How can a small protein grip a surface where oily side chains lie among negative charges? This site on the flagellar assembly factor FliW, from Eubacteriales, mixes phenylalanine, leucine and isoleucine with aspartate and glutamate, which are costly to strip of water.

Target sequence: MLLKTTQFGEIEYDQEAVIKFPNGIPGFDDENAFVLIPSGDIDFPFNTLQSEQTPDLAFVVTDPFLFVENYDFEISEYDIETLKLQSEEDLKNIIALSIVTIPDNVENTTINIVAPIIINTKDKIGKQVLLHEYDEVKYPIFTKKSEA

Starting 93-residue minibinder: RRLRMEITDEVIDREERLANGFARLFQNPDLTLEQYLFPLESLMAIGEVFEGNIKRQAGEMTPEQRRRAEELARRYRELSAEALREYRRRAAQ

In silico complex, binder last:
Amino acid sequence: MLLKTTQFGEIEYDQEAVIKFPNGIPGFDDENAFVLIPSGDIDFPFNTLQSEQTPDLAFVVTDPFLFVENYDFEISEYDIETLKLQSEEDLKNIIALSIVTIPDNVENTTINIVAPIIINTKDKIGKQVLLHEYDEVKYPIFTKKSEA
Amino acid sequence: RRLRMEITDEVIDREERLANGFARLFQNPDLTLEQYLFPLESLMAIGEVFEGNIKRQAGEMTPEQRRRAEELARRYRELSAEALREYRRRAAQ
């Protein structure tokens, strides 16, 4: 199949690579299908979460566990049901992605640790969830912070 | 249900592959000085976080897992130092 993207042109992809978002993503309720595009050289190690439906809609994403020391949170029962995470084996197939904001001065790059995107990679279902444990929507990943 | 990063053999293997990716990237002679900065910042940040997680989880790892994790943390530091030296060398030209 061909994925139309504004950033990358047309990319060949497998339909099994599509991640369904039954509720969309907040602010984009009608966007129900995304593809995770691996990083290239200049954006390593970050990936792109590309809408299958809308060629110019994409999010730069990264694994928050790489950038946030001691990142630790609970997934609510409601979100567990939406993501179809019913067995212990399903928990092994979860990934978390944080949306990245890259300003003109890249040293000020931030990630959203309050609202990660959780993906069940087995059933190909994703949802952006809101965490109660954190309140930094723009968490700096390159500028050092004082130890808490 | 709770999600947190636990340093397991699988995590160490994944992070070693990430370090390999950085090593290959910094060997690319076609990177511009500006293109070098974002991966360099990422490598330094990732290494600091990994080292911090080793300290927090030291008691939960086997001695072999701890040895592997500490070796990987050293590798992150060495790659960072080498890449930073090369960045500065190019910036001085």

The binder's N-terminal loop hydrogen-bonds to the backbone of target Phe73 and Ile75, while its first two helices cover target Phe44, Leu66, Phe67 and Phe142. All structures and outcomes here are computed, with no binding measurements behind them. Each variant is made from and compared with the best design so far, called the parent sequence.

## Position 48

Does E48W improve or worsen predicted binding? Neither; it looks neutral. On binder helix 2, Glu48 only grazes target Lys144, whereas tryptophan rests against it. Meanwhile, binder Leu25 loses contact with target Phe44. The larger side chain brings no evident net benefit, and Glu48 stays.

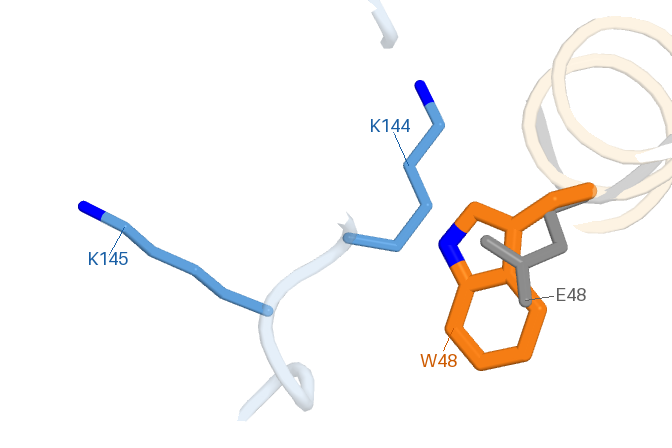
E48W, with the old side chain in gray, the new one in orange, and target Lys144 and Lys145 in blue. Only one of the repeated predictions is pictured each time, with dashes for its possible hydrogen bonds; a bond that most other predictions lack is treated as absent in the text.

## Position 88

Does R88L compromise modelled binding? No, it is an improvement, and it enters the parent sequence. Neither arginine nor leucine at this helix 3 position touches the target consistently. Binder Arg24 gains contact with target Ile42, but the contacts do not clearly explain the result.

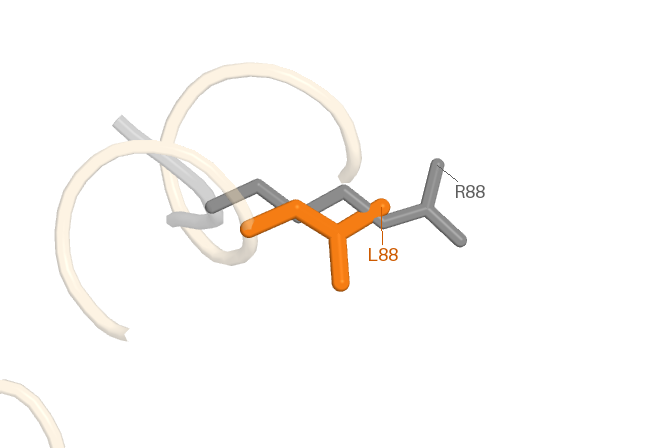
R88L, with no target residue near enough to draw.

## Position 3

Is the L3Q variant predicted to be a poorer binder than the parent sequence? Yes, a poorer one. In the binder's loop, Leu3 lies against target Phe65 and Phe73. Glutamine keeps the backbone hydrogen bond and contact with target Phe73, but trades Phe65 for Ile75. Its polar amide probably suits these nonpolar neighbours less well, and Leu3 stays.

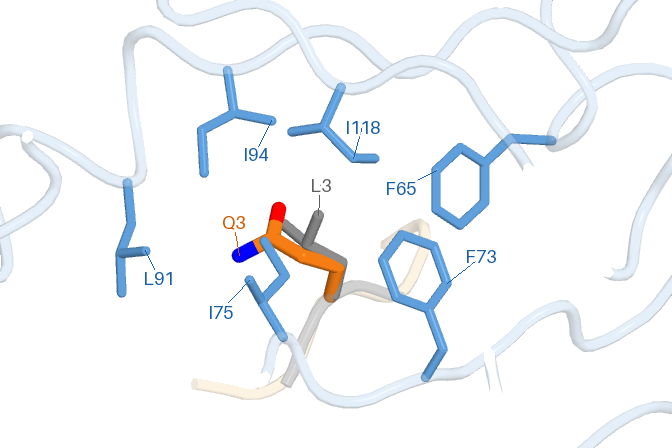
L3Q among target Phe65, Phe73, Ile75 and Ile94.

## Position 18

Is predicted binding preserved in the L18I variant? No, it is reduced. On binder helix 1, Leu18 spans target Asp43, Phe44, Pro45 and Leu66; isoleucine reaches only Phe44 and Leu66. Binder Glu15, Arg17 and Phe22 also lose contacts, although Leu25 now meets target Asp41. Branching nearer the backbone may fit less well in this sequence, and the change is dropped.

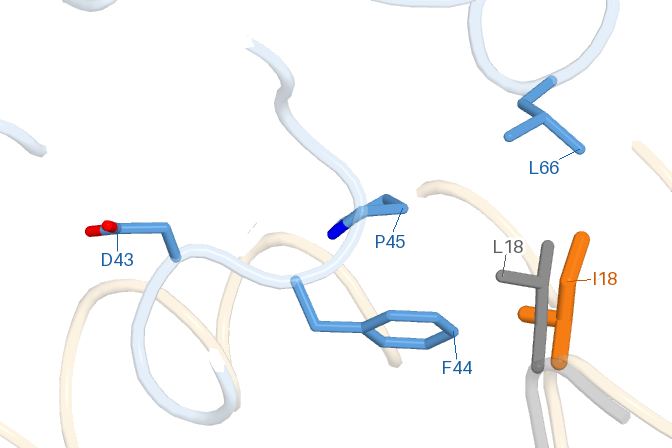
L18I beside target Asp43, Phe44, Pro45 and Leu66.

## Positions 15 and 41

Does E15L+E41L strengthen the binder's computed hold on the target? Yes, it does, and both changes join the parent sequence. On binder helix 1, Glu15 rests against target Leu66, which Leu15 only brushes. On helix 2, Glu41 touches target Phe142 but sits near the like charge of Glu107; leucine contacts both, plus target Val106. Binder Arg2 also gains a salt bridge to target Glu133. Replacing repulsion with nonpolar contact is a plausible explanation, though neither change is tested alone.

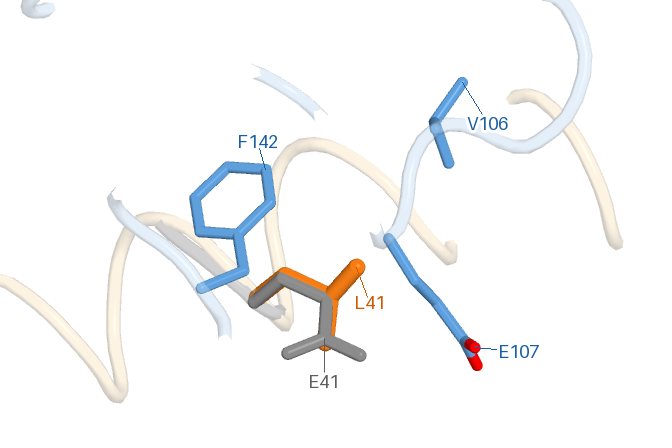
E41L beside target Val106, Glu107 and Phe142.

## Positions 18 and 46

Does L18N+I46L improve or worsen expected binding? It worsens it greatly. Binder Asn18 loses target Phe44 and scarcely reaches Asp43, Pro45 and Leu66. On binder helix 2, Leu46 retains isoleucine's contacts with target Pro45, Leu66 and Phe67. Despite gains elsewhere, binder Arg14, Arg24 and Leu25 also lose contacts. A small polar residue in a largely oily spot makes Asn18 the likelier cause, but the pair leaves this unproven. Neither change is kept.

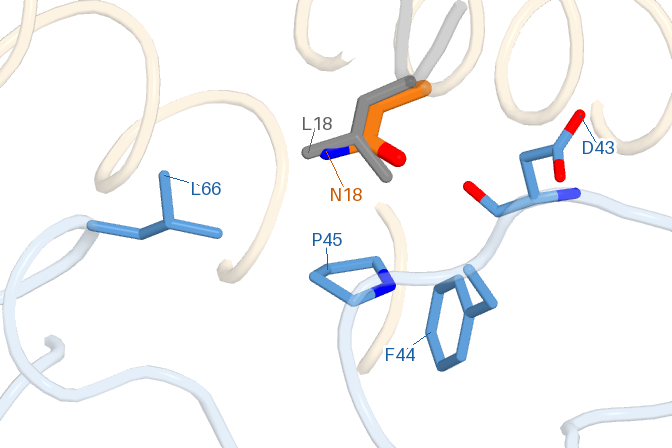
L18N beside target Asp43, Phe44, Pro45 and Leu66.

## Position 14

Does R14Y compromise predicted binding? No, it matches the parent sequence. On binder helix 1, Arg14 forms a salt bridge with target Asp63. Tyrosine substitutes a hydrogen bond and leans on target Leu66, apparently an even exchange. Arg14 stays.

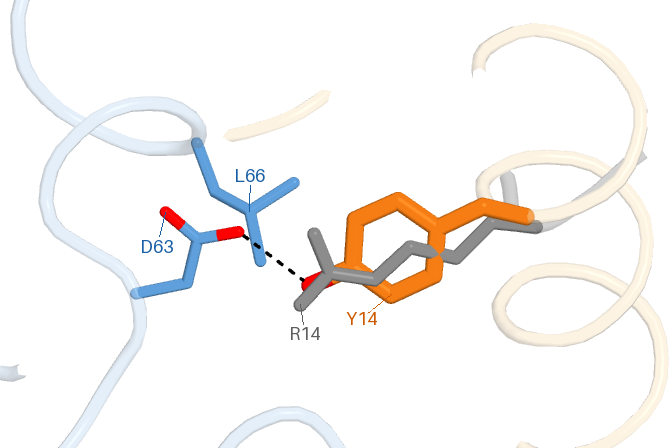
R14Y beside target Asp63 and Leu66.

## Position 15

Is the L15M variant modelled as a poorer binder? No, an equivalent one. The longer methionine settles against target Leu66, which binder Leu15 hardly reaches. However, binder Arg14 loses packing against target Asp63, and binder Leu41 against target Val106, possibly offsetting the gain. Leu15 stays.

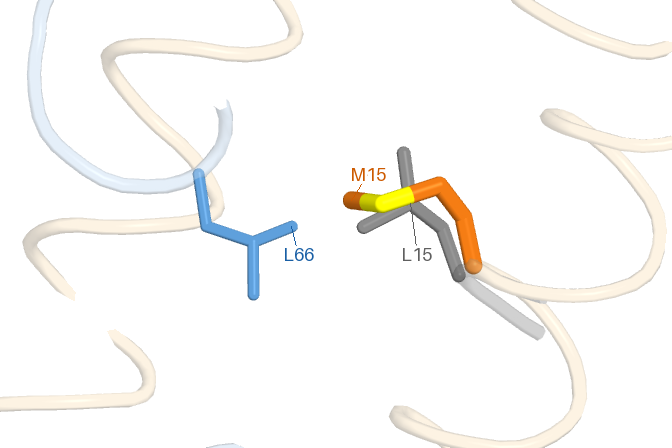
L15M beside target Leu66.

## Position 41

Is computed binding preserved in the L41F variant? Yes, essentially preserved. Phenylalanine meets target Val106, Glu107 and Phe142 just as leucine does, while binder Leu37 loses target Val106. Leucine seems large enough for this patch and is retained.

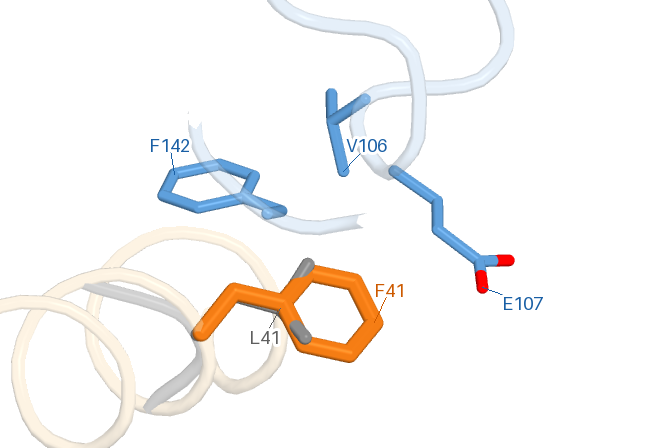
L41F beside target Val106, Glu107 and Phe142.

## Positions 37 and 39

Does L37Y+P39I strengthen predicted binding? No, it stays roughly where it was. On binder helix 2, Tyr37 keeps leucine's contact with target Val106 and adds a hydrogen bond to target Glu107. Binder Ile39 touches target Phe44, as proline does. The new bond may do little more than replace bonds to water, and neither change is kept.

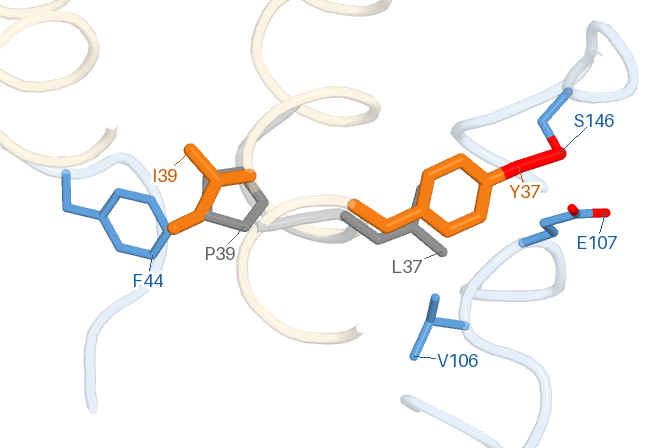
L37Y+P39I with target Phe44, Val106 and Glu107.

## Position 21

Does G21S improve or worsen modelled binding? Neither; it looks neutral. On binder helix 1, Gly21 skims target Ile42 and Asp43, while serine makes fuller contact with Asp43. Binder Phe38 gains target Phe44, but binder Arg2, Arg14 and Arg17 lose interactions. There appears to be room for a small side chain without any need for one, so Gly21 stays.

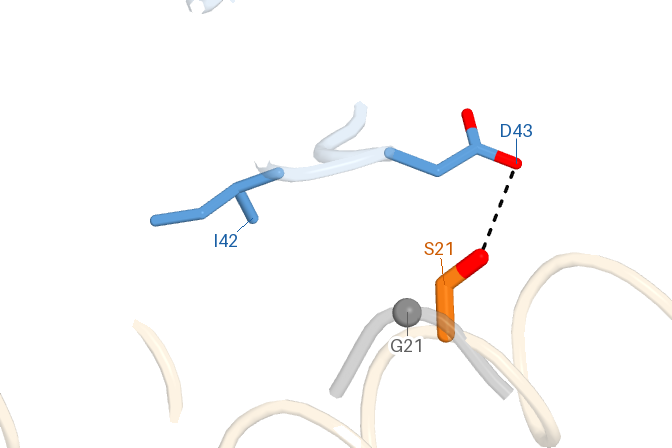
G21S beside target Ile42 and Asp43.

## Positions 1 and 46

Does R1Y+I46F compromise predicted binding? Yes, it does. In the binder's loop, Tyr1 keeps arginine's backbone bond to target Ile75 and contact with Leu91. It adds target Ile80, Leu85, Ser87 and Glu88, hydrogen-bonding to the Ser87 backbone. Binder Phe46, however, keeps only target Leu66, losing Pro45 and Phe67, and binder Arg2 loses its salt bridge to target Glu74. The ring may fit poorly at position 46, though this variant cannot separate the changes. Both are dropped.

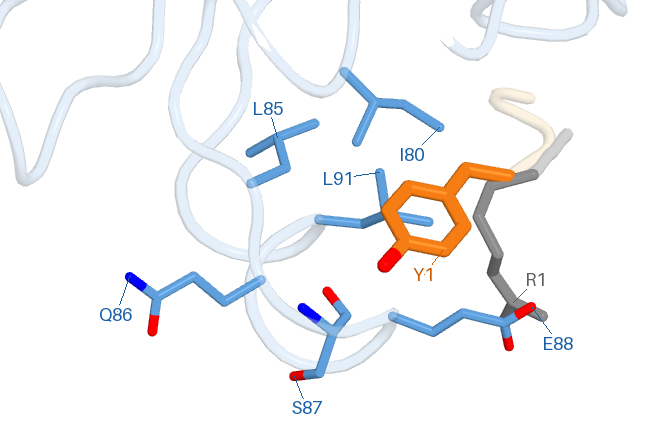
R1Y among target Ile80, Leu85, Ser87, Glu88 and Leu91.

## Position 18 again

Is L18I predicted to give a poorer binder now that the parent sequence carries E15L+E41L? No, an equivalent one. Isoleucine retains only target Leu66, giving up Asp43, Phe44 and Pro45. Binder Arg17 and Arg24 form salt bridges with target Asp43 and Asp41, respectively, which may compensate. The cost of this change seems to depend on its surroundings, and Leu18 stays.

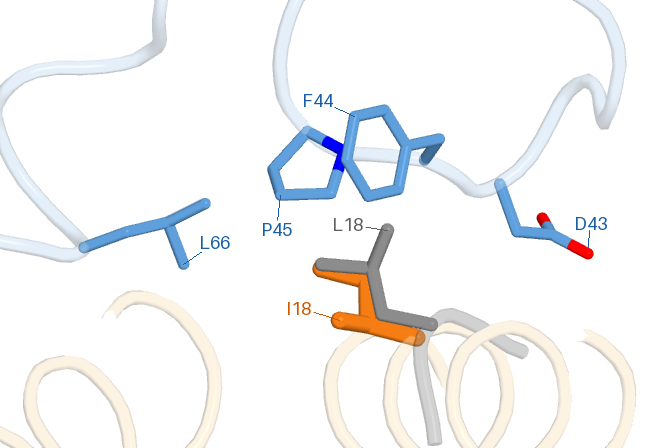
L18I with target Asp43, Phe44, Pro45 and Leu66.

## Positions 2 and 41

Is expected binding preserved in the R2S+L41R variant? No, it is reduced. In the binder's loop, Arg2 forms salt bridges with target Asp72, Glu74 and Glu133; the short, neutral serine forfeits them. Binder Arg41 gains a salt bridge to target Glu107 and a hydrogen bond to the Phe142 backbone, but loses Val106. Lost charge pairing, lost nonpolar contact or both could be responsible. Neither change is kept.

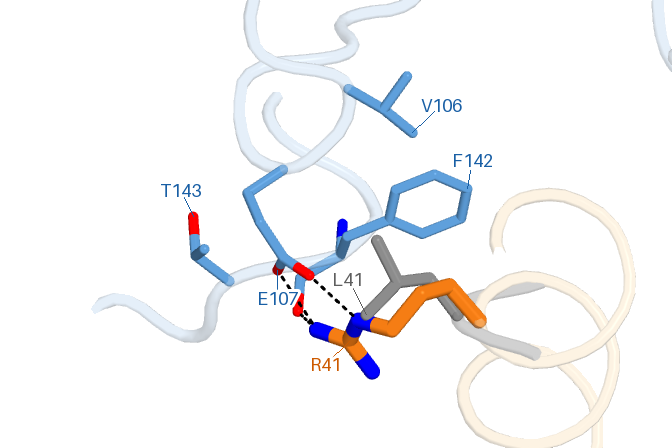
L41R beside target Val106, Glu107 and Phe142.

## Position 1

Does R1Y alone strengthen computed binding? No, it stays about level. Tyrosine again adds contacts with target Ile80, Leu85, Ser87 and Glu88, including the hydrogen bond, so more contact need not mean a better design. Arg1 stays. This result also points to I46F as the likely liability in R1Y+I46F.

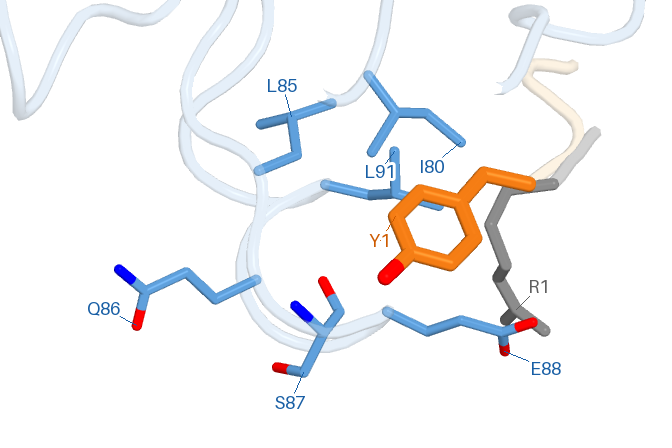
R1Y with target Ile80, Leu85, Ser87, Glu88 and Leu91.

## Position 5

Does M5R improve or worsen predicted binding? Neither; it looks neutral. In the binder's loop, arginine preserves methionine's contact with target Phe65 and adds a salt bridge to Asp63, while binder Leu25 loses target Phe44. The cost of partly dehydrating the charges may cancel their attraction. Met5 stays.

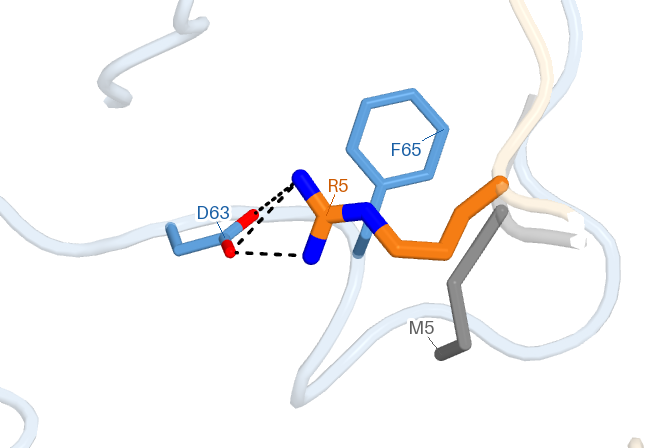
M5R beside target Asp63 and Phe65.

## Positions 2 and 25

Does R2H+L25M compromise modelled binding? No, it matches the parent sequence. Binder His2 replaces arginine's salt bridges with hydrogen bonds to target Asp72 and Glu74. On binder helix 1, Met25 keeps leucine's contact with target Phe44 but loses Ile42. Hydrogen bonding may suffice at the acidic patch, at least in this pairing. Neither change is kept.

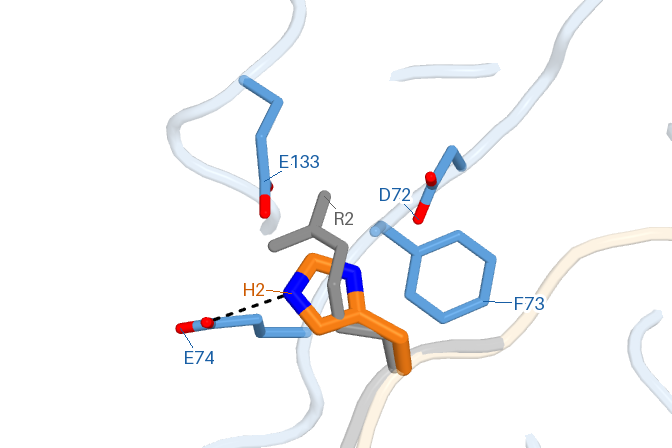
R2H beside target Asp72, Phe73, Glu74 and Glu133.

## What FliW wants from a binder

The best design carries E15L+E41L+R88L. It is predicted to bind better than the starting design, and its interface is modelled with confidence.

Its sequence: RRLRMEITDEVIDRLERLANGFARLFQNPDLTLEQYLFPLLSLMAIGEVFEGNIKRQAGEMTPEQRRRAEELARRYRELSAEALREYLRRAAQ

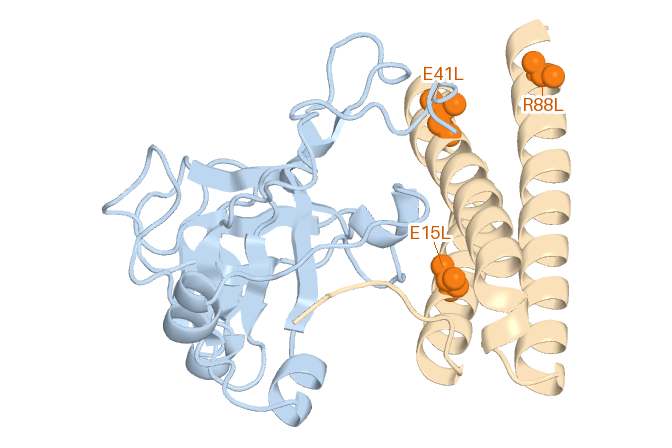
The whole final complex, with the target pale blue, the binder pale orange, and side chains that differ from the start as orange spheres.

The predictions favor a well-fitted nonpolar centre. Binder Leu18 spans target Phe44, Pro45 and Leu66, binder Ile46 meets target Pro45, Leu66 and Phe67, and binder Leu3 lies against target Phe73 in the backbone-paired loop. Binder Phe22 and Phe38 also make nonpolar contacts, though no variant tests them.

Around that centre, the predictions favor leucine or phenylalanine at binder position 41, facing target Val106, Glu107 and Phe142. Position 2 appears suited to arginine, or perhaps histidine, either of which can engage target Asp72 and Glu74. Binder Leu88 helps for reasons the contacts leave unclear.

They argue against glutamine at position 3 and, less certainly because the changes come in pairs, against asparagine at 18, phenylalanine at 46, serine at 2 and either charge at 41. Isoleucine at 18 is neutral at best. Extra bulk or polar bonds at the other interface positions tested bring no predicted gain, so preserving the nonpolar fit comes first.